Q: The target is a zinc ribbon domain-containing protein from Burkholderiales, possibly just one domain of it: MAVGIAAVVSCMGGESKPGASEKTPEQLAAEEAACKADLQCWGDKNLIRATFACVPEVERQAKYSHKWIDGTLEPKFERFRWANKEHSVLTYLGDKVQFQNGFGAYQNVSYQCDYDPVAGKVLAVRTAAGRL

The starting binder is a nanobody, numbered sequentially along its chain: QVQLQESGGGLVQSGGSLRLSCAASRNIFSKYAAGWYRQAPGNQRELVASIYPDGSTKYVDSVKGRFTISRDIAENTVYLQMNSLNPEDTAVYYCKGGDYDGDEFERYWGKGTQVTVSS

Folding the sequences together gives this model.
């Protein structure tokens, strides 16, 4: 039995815009609906926008200074899950930041960001000591 | 944790061909979509080609007809055959895959392989 049944053909297409000349508005809407139903597709499609929105909110959680430790070209968010599948809301997760404590030492921090791609809004950010 | 290892990059003259390989440490390519991305200096990483669990493929317009993504499920390997290369194809090429860890989808990247196309 195939997993990812109805949405499979279009999932990775959600990471970039489809070719405009090859598709009708009806085909684009069907691909969007299929992508919204598939965590890999929806999470990958919205990663860049979510990163721009979430990063400032993660930084605001630092009491003192912060330092991003992602490598050049390394994504700050490597994991995602549904926060609310029925409303297409995602949680993005990463562990590429350090927060400075009150003694000047930087400590690893993991972060979660609830992002609503339809509304284009961050709904919540949570941080915890350590890596994922 | 899944590890991805690219190979097959190098220096090639314009018009030439290269075949990139991406080996996964376990079976993920039959279950979930995988792809090749590339990044030239100063640019964001861009999708080049995708292959889906049902075997269907997708390509960015600039490589259609020249590049072919394929897979060998038994060997846990995805390939990118690159023909008719031109200098604009010069980039580090990255393999991307993913797998679930519980209810979370985790993305995996290879370390990249350099492709340099000379005039």
């Amino acid at each position: 039995m195939a997993v990812g049944i109805a949405a499979v053909v279009s999932c990775m297409g959600g990471e970039s815009k489809p070719g405009a000349s090859e598709k009708t508005p009806e085909q684009l809407a069907a691909e969007e609906a299929a992508c919204k139903a598939d965590l890999q597709c929806w999470g990958d499609k919205n990663l860049i926008r979510a990163t721009f929105a979430c990063v400032p909110e993660v930084e605001r959680q630092a009491k003192y200074s912060h330092k991003w430790i992602d490598g050049t070209l390394e994504p700050k968010f490597e994991r995602f899950r549904w926060a609310n599948k029925e409303h297409s809301v995602l949680t993005y997760l990463g562990d590429k930041v350090q927060f400075q404590n009150g003694f000047g030492a930087y400590q690893n921090v993991s972060y979660q960001c609830d992002y609503d791609p339809v509304a284009g809004k961050v709904l919540a950010v949570r941080t915890a000591a350590g890596r994922l | 944790q899944v590890q991805l290892q690219e190979s097959g990059g190098g220096l090639v003259q314009s018009g030439g061909s290269l075949r990139l390989s991406c080996a996964a440490s376990r079976n993920i390519f039959s279950k979930y979509a995988a792809g090749w991305y590339r990044q030239a200096p100063g640019n964001q990483r861009e999708l080049v080609a995708s292959i889906y669990p049902d075997g269907s493929t997708k390509y960015v317009d600039s490589v259609k007809g020249r590049f072919t993504i394929s897979r060998d499920i038994a060997e846990n390997t995805v390939y990118l055959q690159m023909n008719s290369l031109n200098p604009e194809d010069t980039a580090v090429y990255y393999c991307k895959g993913g797998d679930y860890d519980g209810d979370e989808f985790e993305r995996y990247w290879g370390k990249g392989t350099q492709v340099t196309v000379s005039s």

Where does it sit?

A: The site spans the target's helical residues L39, Q40, D44, L47 and I48, strand residues E78 to R81, and loop residues K23, T72, L73, P75 and F77. The binder meets it mainly through CDR3. Every structure and outcome here is computed, with no binding measured.

Q: Would you keep a variant with A33Y, S56G and Y100N, or drop it?

A: Drop it; predicted binding suffers badly. In the parent sequence, the backbone of CDR1's A33 hydrogen-bonds to target Q40, CDR3's Y100 rests against target L39, and CDR2's S56 has no steady contact. The variant has no reliable pose, and no replacement can be singled out.

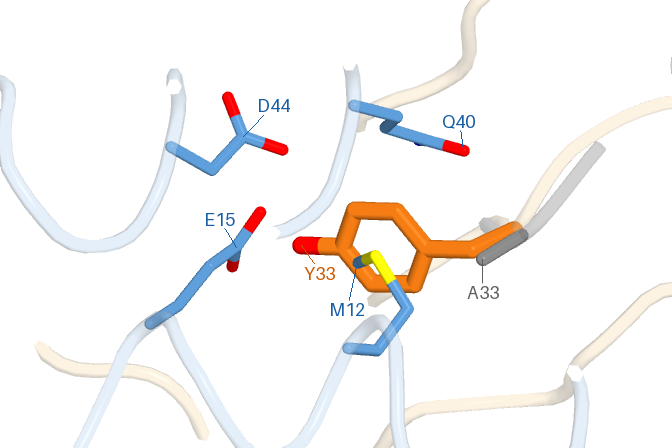
A33Y laid onto the parent's pose near target Q40 and D44, with the old side chain gray, the new one orange and target residues blue. These views use one predicted model apiece and draw its polar contacts as dashes; only those that persist from model to model count as bonds in the text.

Q: I'm worried F105Y might wreck binding. Should I be?

A: Yes, binding is predicted to worsen. F105 in CDR3 packs against target L39, Q40 and F80, and its backbone pairs with that of F80. With tyrosine the placement becomes uncertain, perhaps because a polar hydroxyl is less welcome in these largely greasy surroundings.

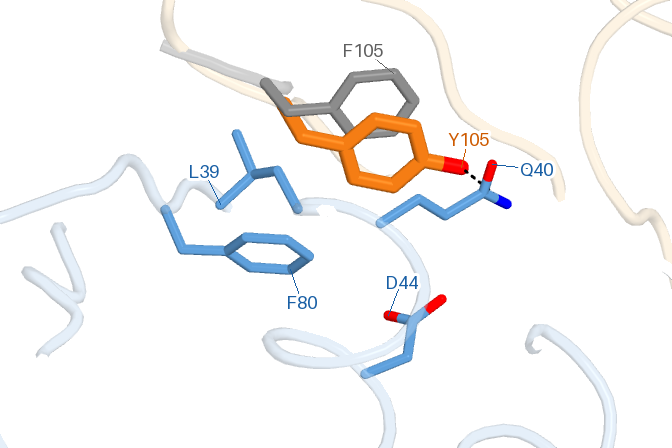
F105Y with target L39, Q40, D44 and F80.

Q: Should I prioritize G35L, D101N and F105W together?

A: No, deprioritize them; expected binding falls. G35 in CDR1 has no steady contact, but neutralizing CDR3's D101 forfeits its salt bridge to target R79, and tryptophan puts a larger ring at 105. No trustworthy pose emerges, and any of the three could be responsible.

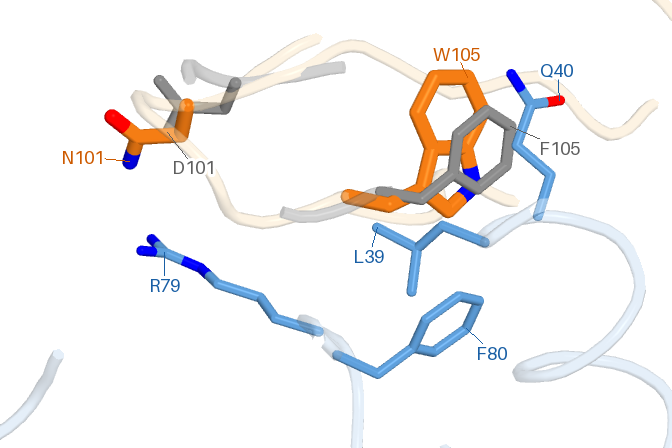
F105W and D101N with target L39, Q40, R79 and F80.

Q: Does R107F make this a weaker binder?

A: No, a much stronger one in the predictions. CDR3's R107 forms a salt bridge with target D44 and packs on F80. Phenylalanine gives up the bridge, keeps the F80 contact and a backbone hydrogen bond to E78, and adds packing against L47, P75, F77 and E78. Covering this hydrophobic patch seems worth more than the charge pair. This becomes the parent sequence.

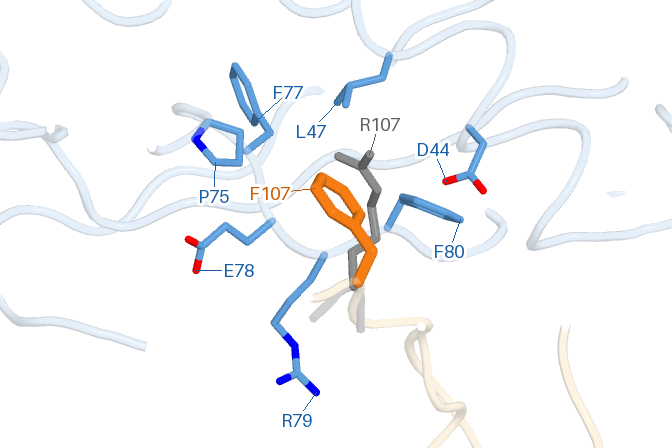
R107F with target D44, L47, P75, F77, E78 and F80.

Q: Would you keep or drop E106N?

A: Drop it; modelled binding suffers. E106 in CDR3 forms a salt bridge with target R79 but lies near the like-charged E78. Asparagine removes that repulsion and trades the bridge for a hydrogen bond, and the pose shifts. In this parent, the trade appears unfavorable.

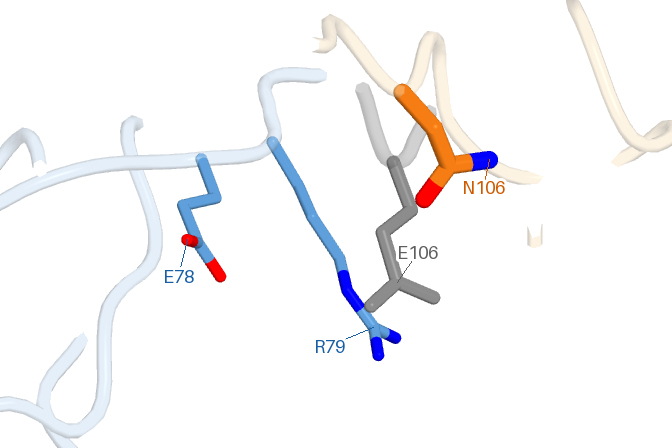
E106N with target E78 and R79.

Q: Should I worry about K96R with E106S?

A: Yes, binding is predicted to worsen sharply. At the base of CDR3, R96 keeps the lysine's salt bridge to target D44, but S106 hardly reaches R79. As the binder shifts, A33 loses its bond to target Q40, and F107 leaves target P75 and F77. Either replacement could drive this.

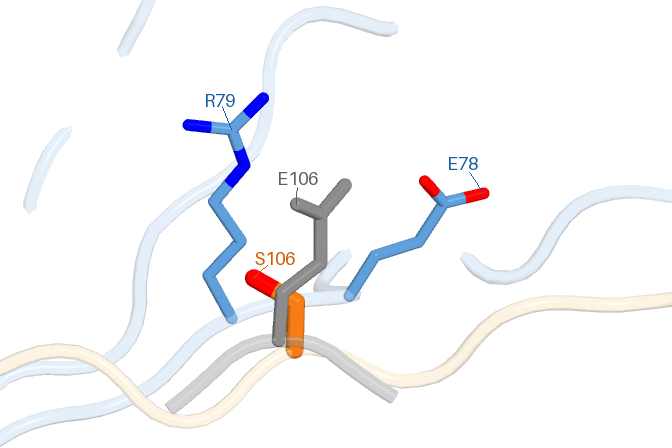
E106S with target E78 and R79.

Q: Should I prioritize F105N?

A: No; predicted binding falls steeply, and the binder has no dependable placement. A small polar amide probably cannot replace the ring's packing against target L39, Q40 and F80.

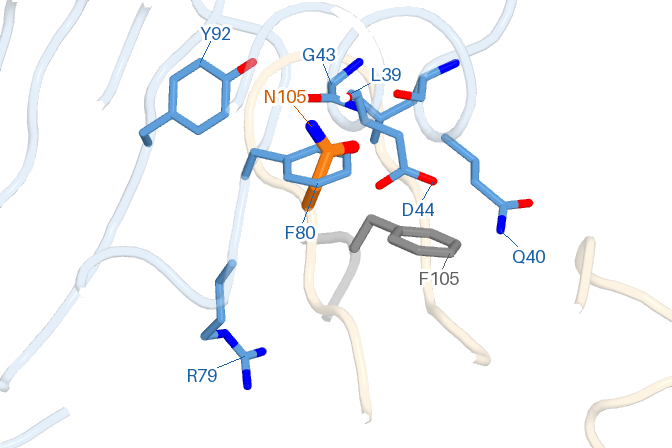
F105N laid onto the parent's pose near target L39, Q40 and F80.

Q: Do T57Q and Y100R together weaken the binder?

A: No, they are predicted to strengthen it. Position 57 in CDR2 has no steady contact before or after. R100 packs on target L39 as tyrosine does, plausibly through its long carbon stem, and binder Y32 now meets target Q40. These modest changes don't clearly explain the gain, but the pair joins the parent sequence.

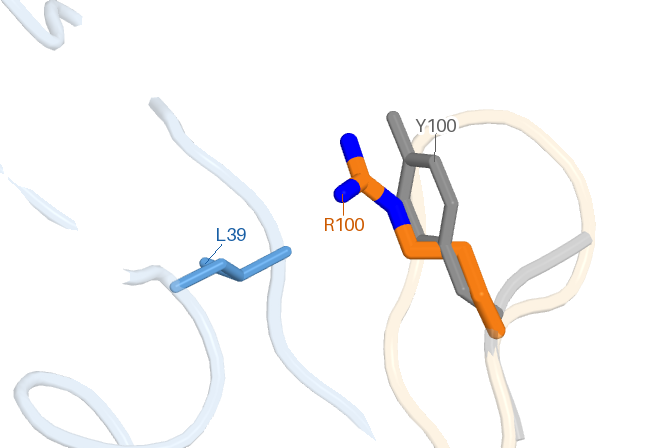
Y100R with target L39.

Q: Would you keep or drop Y32F?

A: Either way; computed binding hardly moves. Without its hydroxyl, this CDR1 ring only grazes target Q40. The pose shifts, with F107 exchanging target P75 for R79 and framework K111 reaching target L73. The Y32 contact looks dispensable, and the parent stays.

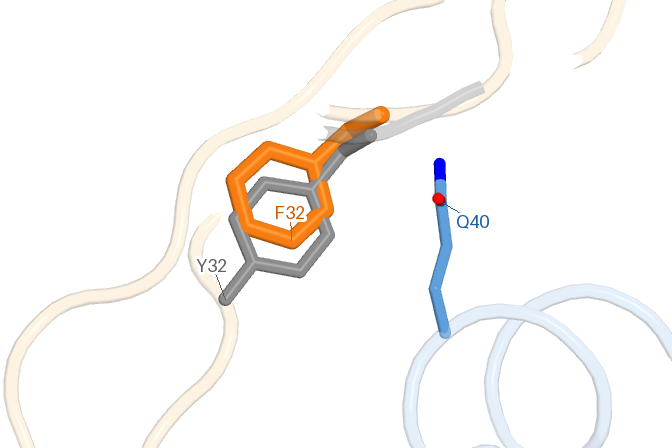
Y32F with target Q40.

Q: Should I fear for binding with Y32S, F105Y and F107V?

A: Yes, it is predicted to worsen. S32 scarcely meets target Q40. In a shifted pose, Y105 retains its packing and adds a hydrogen bond to Q40, so tyrosine can fit. V107 keeps its backbone bond but loses target L47, P75 and F77, a plausible cost, though not isolated here.

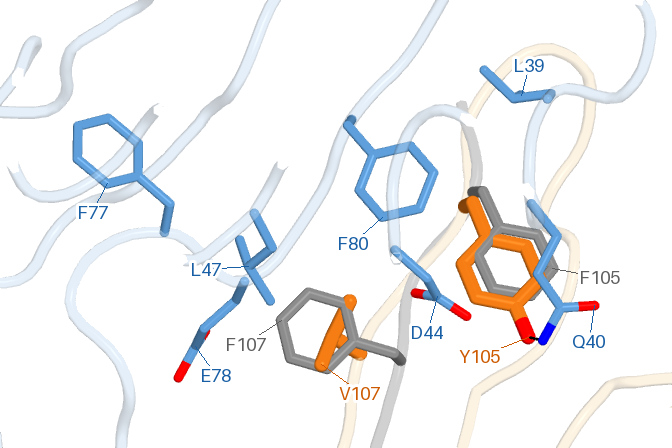
F107V and F105Y with target L39, Q40, L47, F77 and F80.

Q: Should I prioritize E104D?

A: No particular reason; predicted binding is about unchanged. The shorter CDR3 acid loses contact with target L93 but keeps the salt bridges to R79 and R81, suggesting that charge matters more than reach. The parent keeps E104.

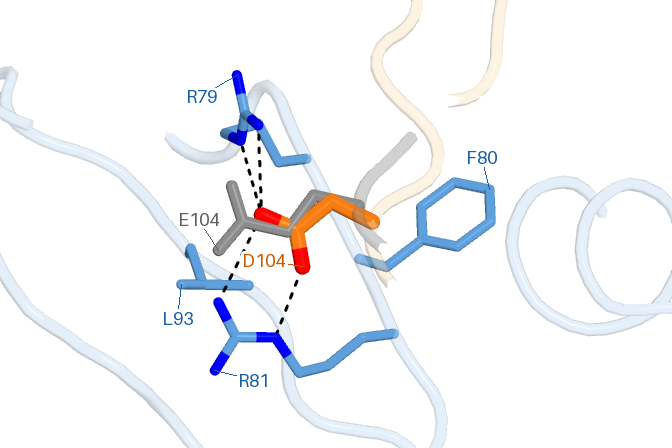
E104D with target R79, R81 and L93.

Q: Does R100Q with F107R make a weaker binder?

A: Yes, far weaker by prediction. Q100 only brushes target L39. R107 regains the bridge to target D44 but loses packing on P75, F77 and E78, while binder D101 loses its bridge to target R79. This fits the earlier preference for phenylalanine, although Q100 may contribute.

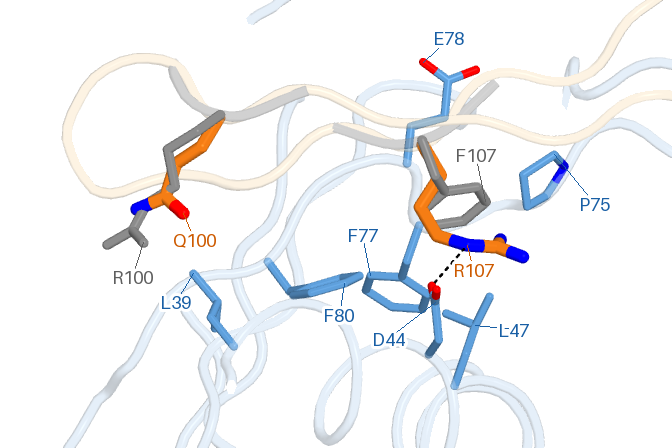
F107R and R100Q with target L39, D44, L47, P75, F77 and F80.

Q: Would you keep or drop R100V, D103F and F107V together?

A: Drop them; expected binding suffers greatly. D103 in CDR3 lies only loosely against target L39, F80 and R81, while the valines shorten side chains that pack on L39 and the hydrophobic patch. With no credible pose, their separate effects are unclear.

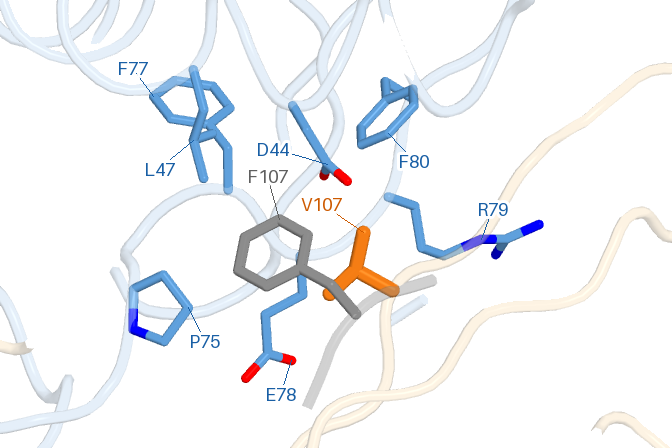
F107V with target L47, P75, F77 and F80.

Q: I'm worried about K96R with D101R. Should I be?

A: Yes, modelled binding worsens. R96 again holds target D44, but R101 puts a positive charge beside target R79 in place of a salt bridge. The pose shifts and binder R100 leaves target L39. Repulsion is a reasonable suspect, though K96R may share the blame.

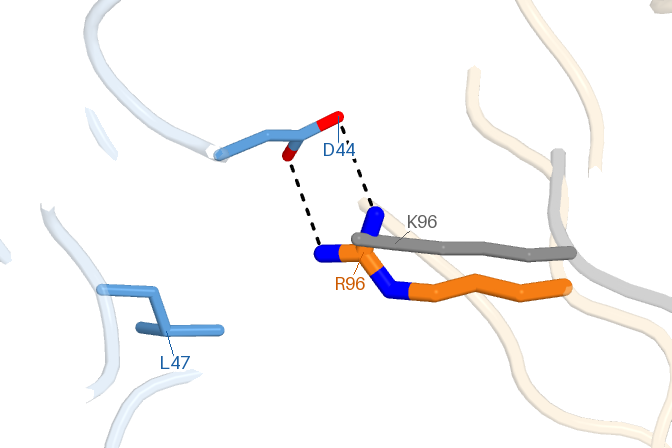
K96R with target D44 and L47.

Q: Should I prioritize K58Q, E104D and E106N together?

A: Yes; predicted binding rises, and this becomes the parent sequence. Q58 in CDR2 removes a positive charge near target K23. D104 keeps the bridges to target R79 and R81, while N106 sheds both the repulsion from E78 and the bridge to R79. D101 also loses its bridge, and F107 trades target P75 for R79. Alone, E104D is neutral and E106N unfavorable in an earlier parent, so relief at K23 may help, but the gain belongs to the combination.

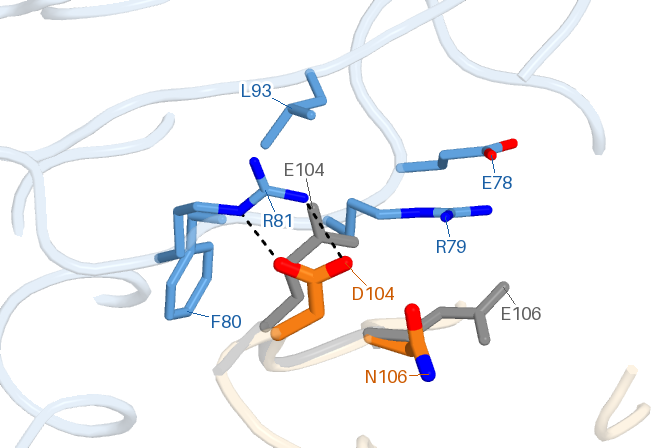
E104D and E106N with target E78, R79, R81 and L93.

Q: Does F107W make it a weaker binder?

A: Yes, much weaker in the predictions, with no convincing pose. Phenylalanine lies against target L47 and the stretch from F77 to F80, and tryptophan's double ring may be too bulky there.

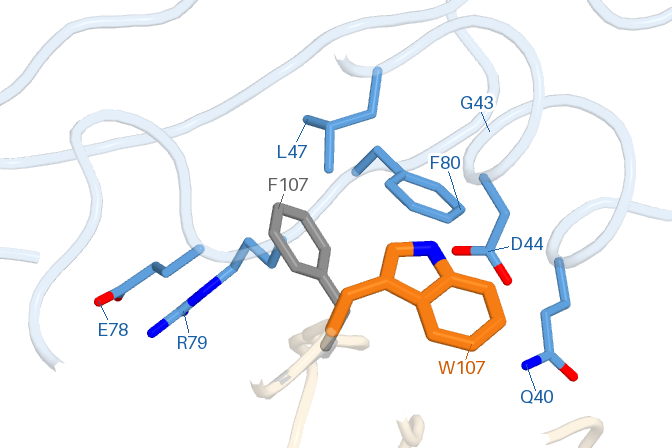
F107W laid onto the parent's pose near target D44, L47, E78 and F80.

Q: Would you keep or drop Y32R, A33R and N106K together?

A: Drop them; computed binding suffers. R32, like the tyrosine, just skims target Q40. R33 keeps its backbone bond, packs on target Q40 and C41, and gains a salt bridge to D38. However, K106 brings a like charge to target R79, and the pose shifts. That repulsion may outweigh the new contacts.

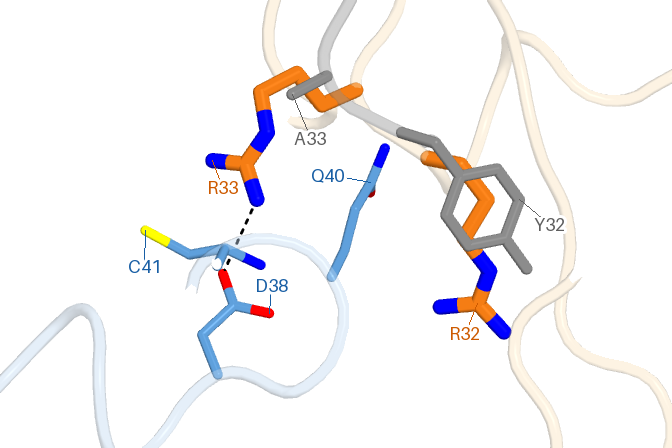
A33R and Y32R with target D38, Q40 and C41.

Q: Which design comes out best?

A: The one carrying T57Q, K58Q, Y100R, E104D, E106N and R107F. It has a confidently modelled interface and is predicted to bind far better than the start: QVQLQESGGGLVQSGGSLRLSCAASRNIFSKYAAGWYRQAPGNQRELVASIYPDGSQQYVDSVKGRFTISRDIAENTVYLQMNSLNPEDTAVYYCKGGDRDGDDFNFYWGKGTQVTVSS

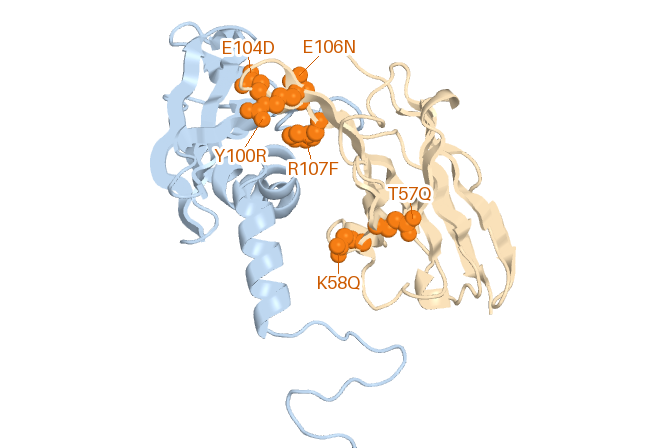
The final complex, with the target pale blue, the binder pale orange and side chains that differ from the start as orange spheres.

Q: What does this target want from a binder?

A: The predictions favor phenylalanine at binder positions 105 and 107. F105 packs against target L39, Q40 and F80, F107 covers L47, F77 and F80, and their backbones pair with the target's strand. Around them, the best design has an acid at 104 for target R79 and R81, K96 for target D44, and A33's backbone bond to target Q40. Framework W109 and K111 rest on target P75 and L73.

The predictions disfavor larger, smaller or more polar side chains at 105 and 107. Less certainly, since the evidence comes from combined replacements, they disfavor positive charges facing target R79 or K23. An added salt bridge is no guarantee of better predicted binding, especially when it costs hydrophobic packing.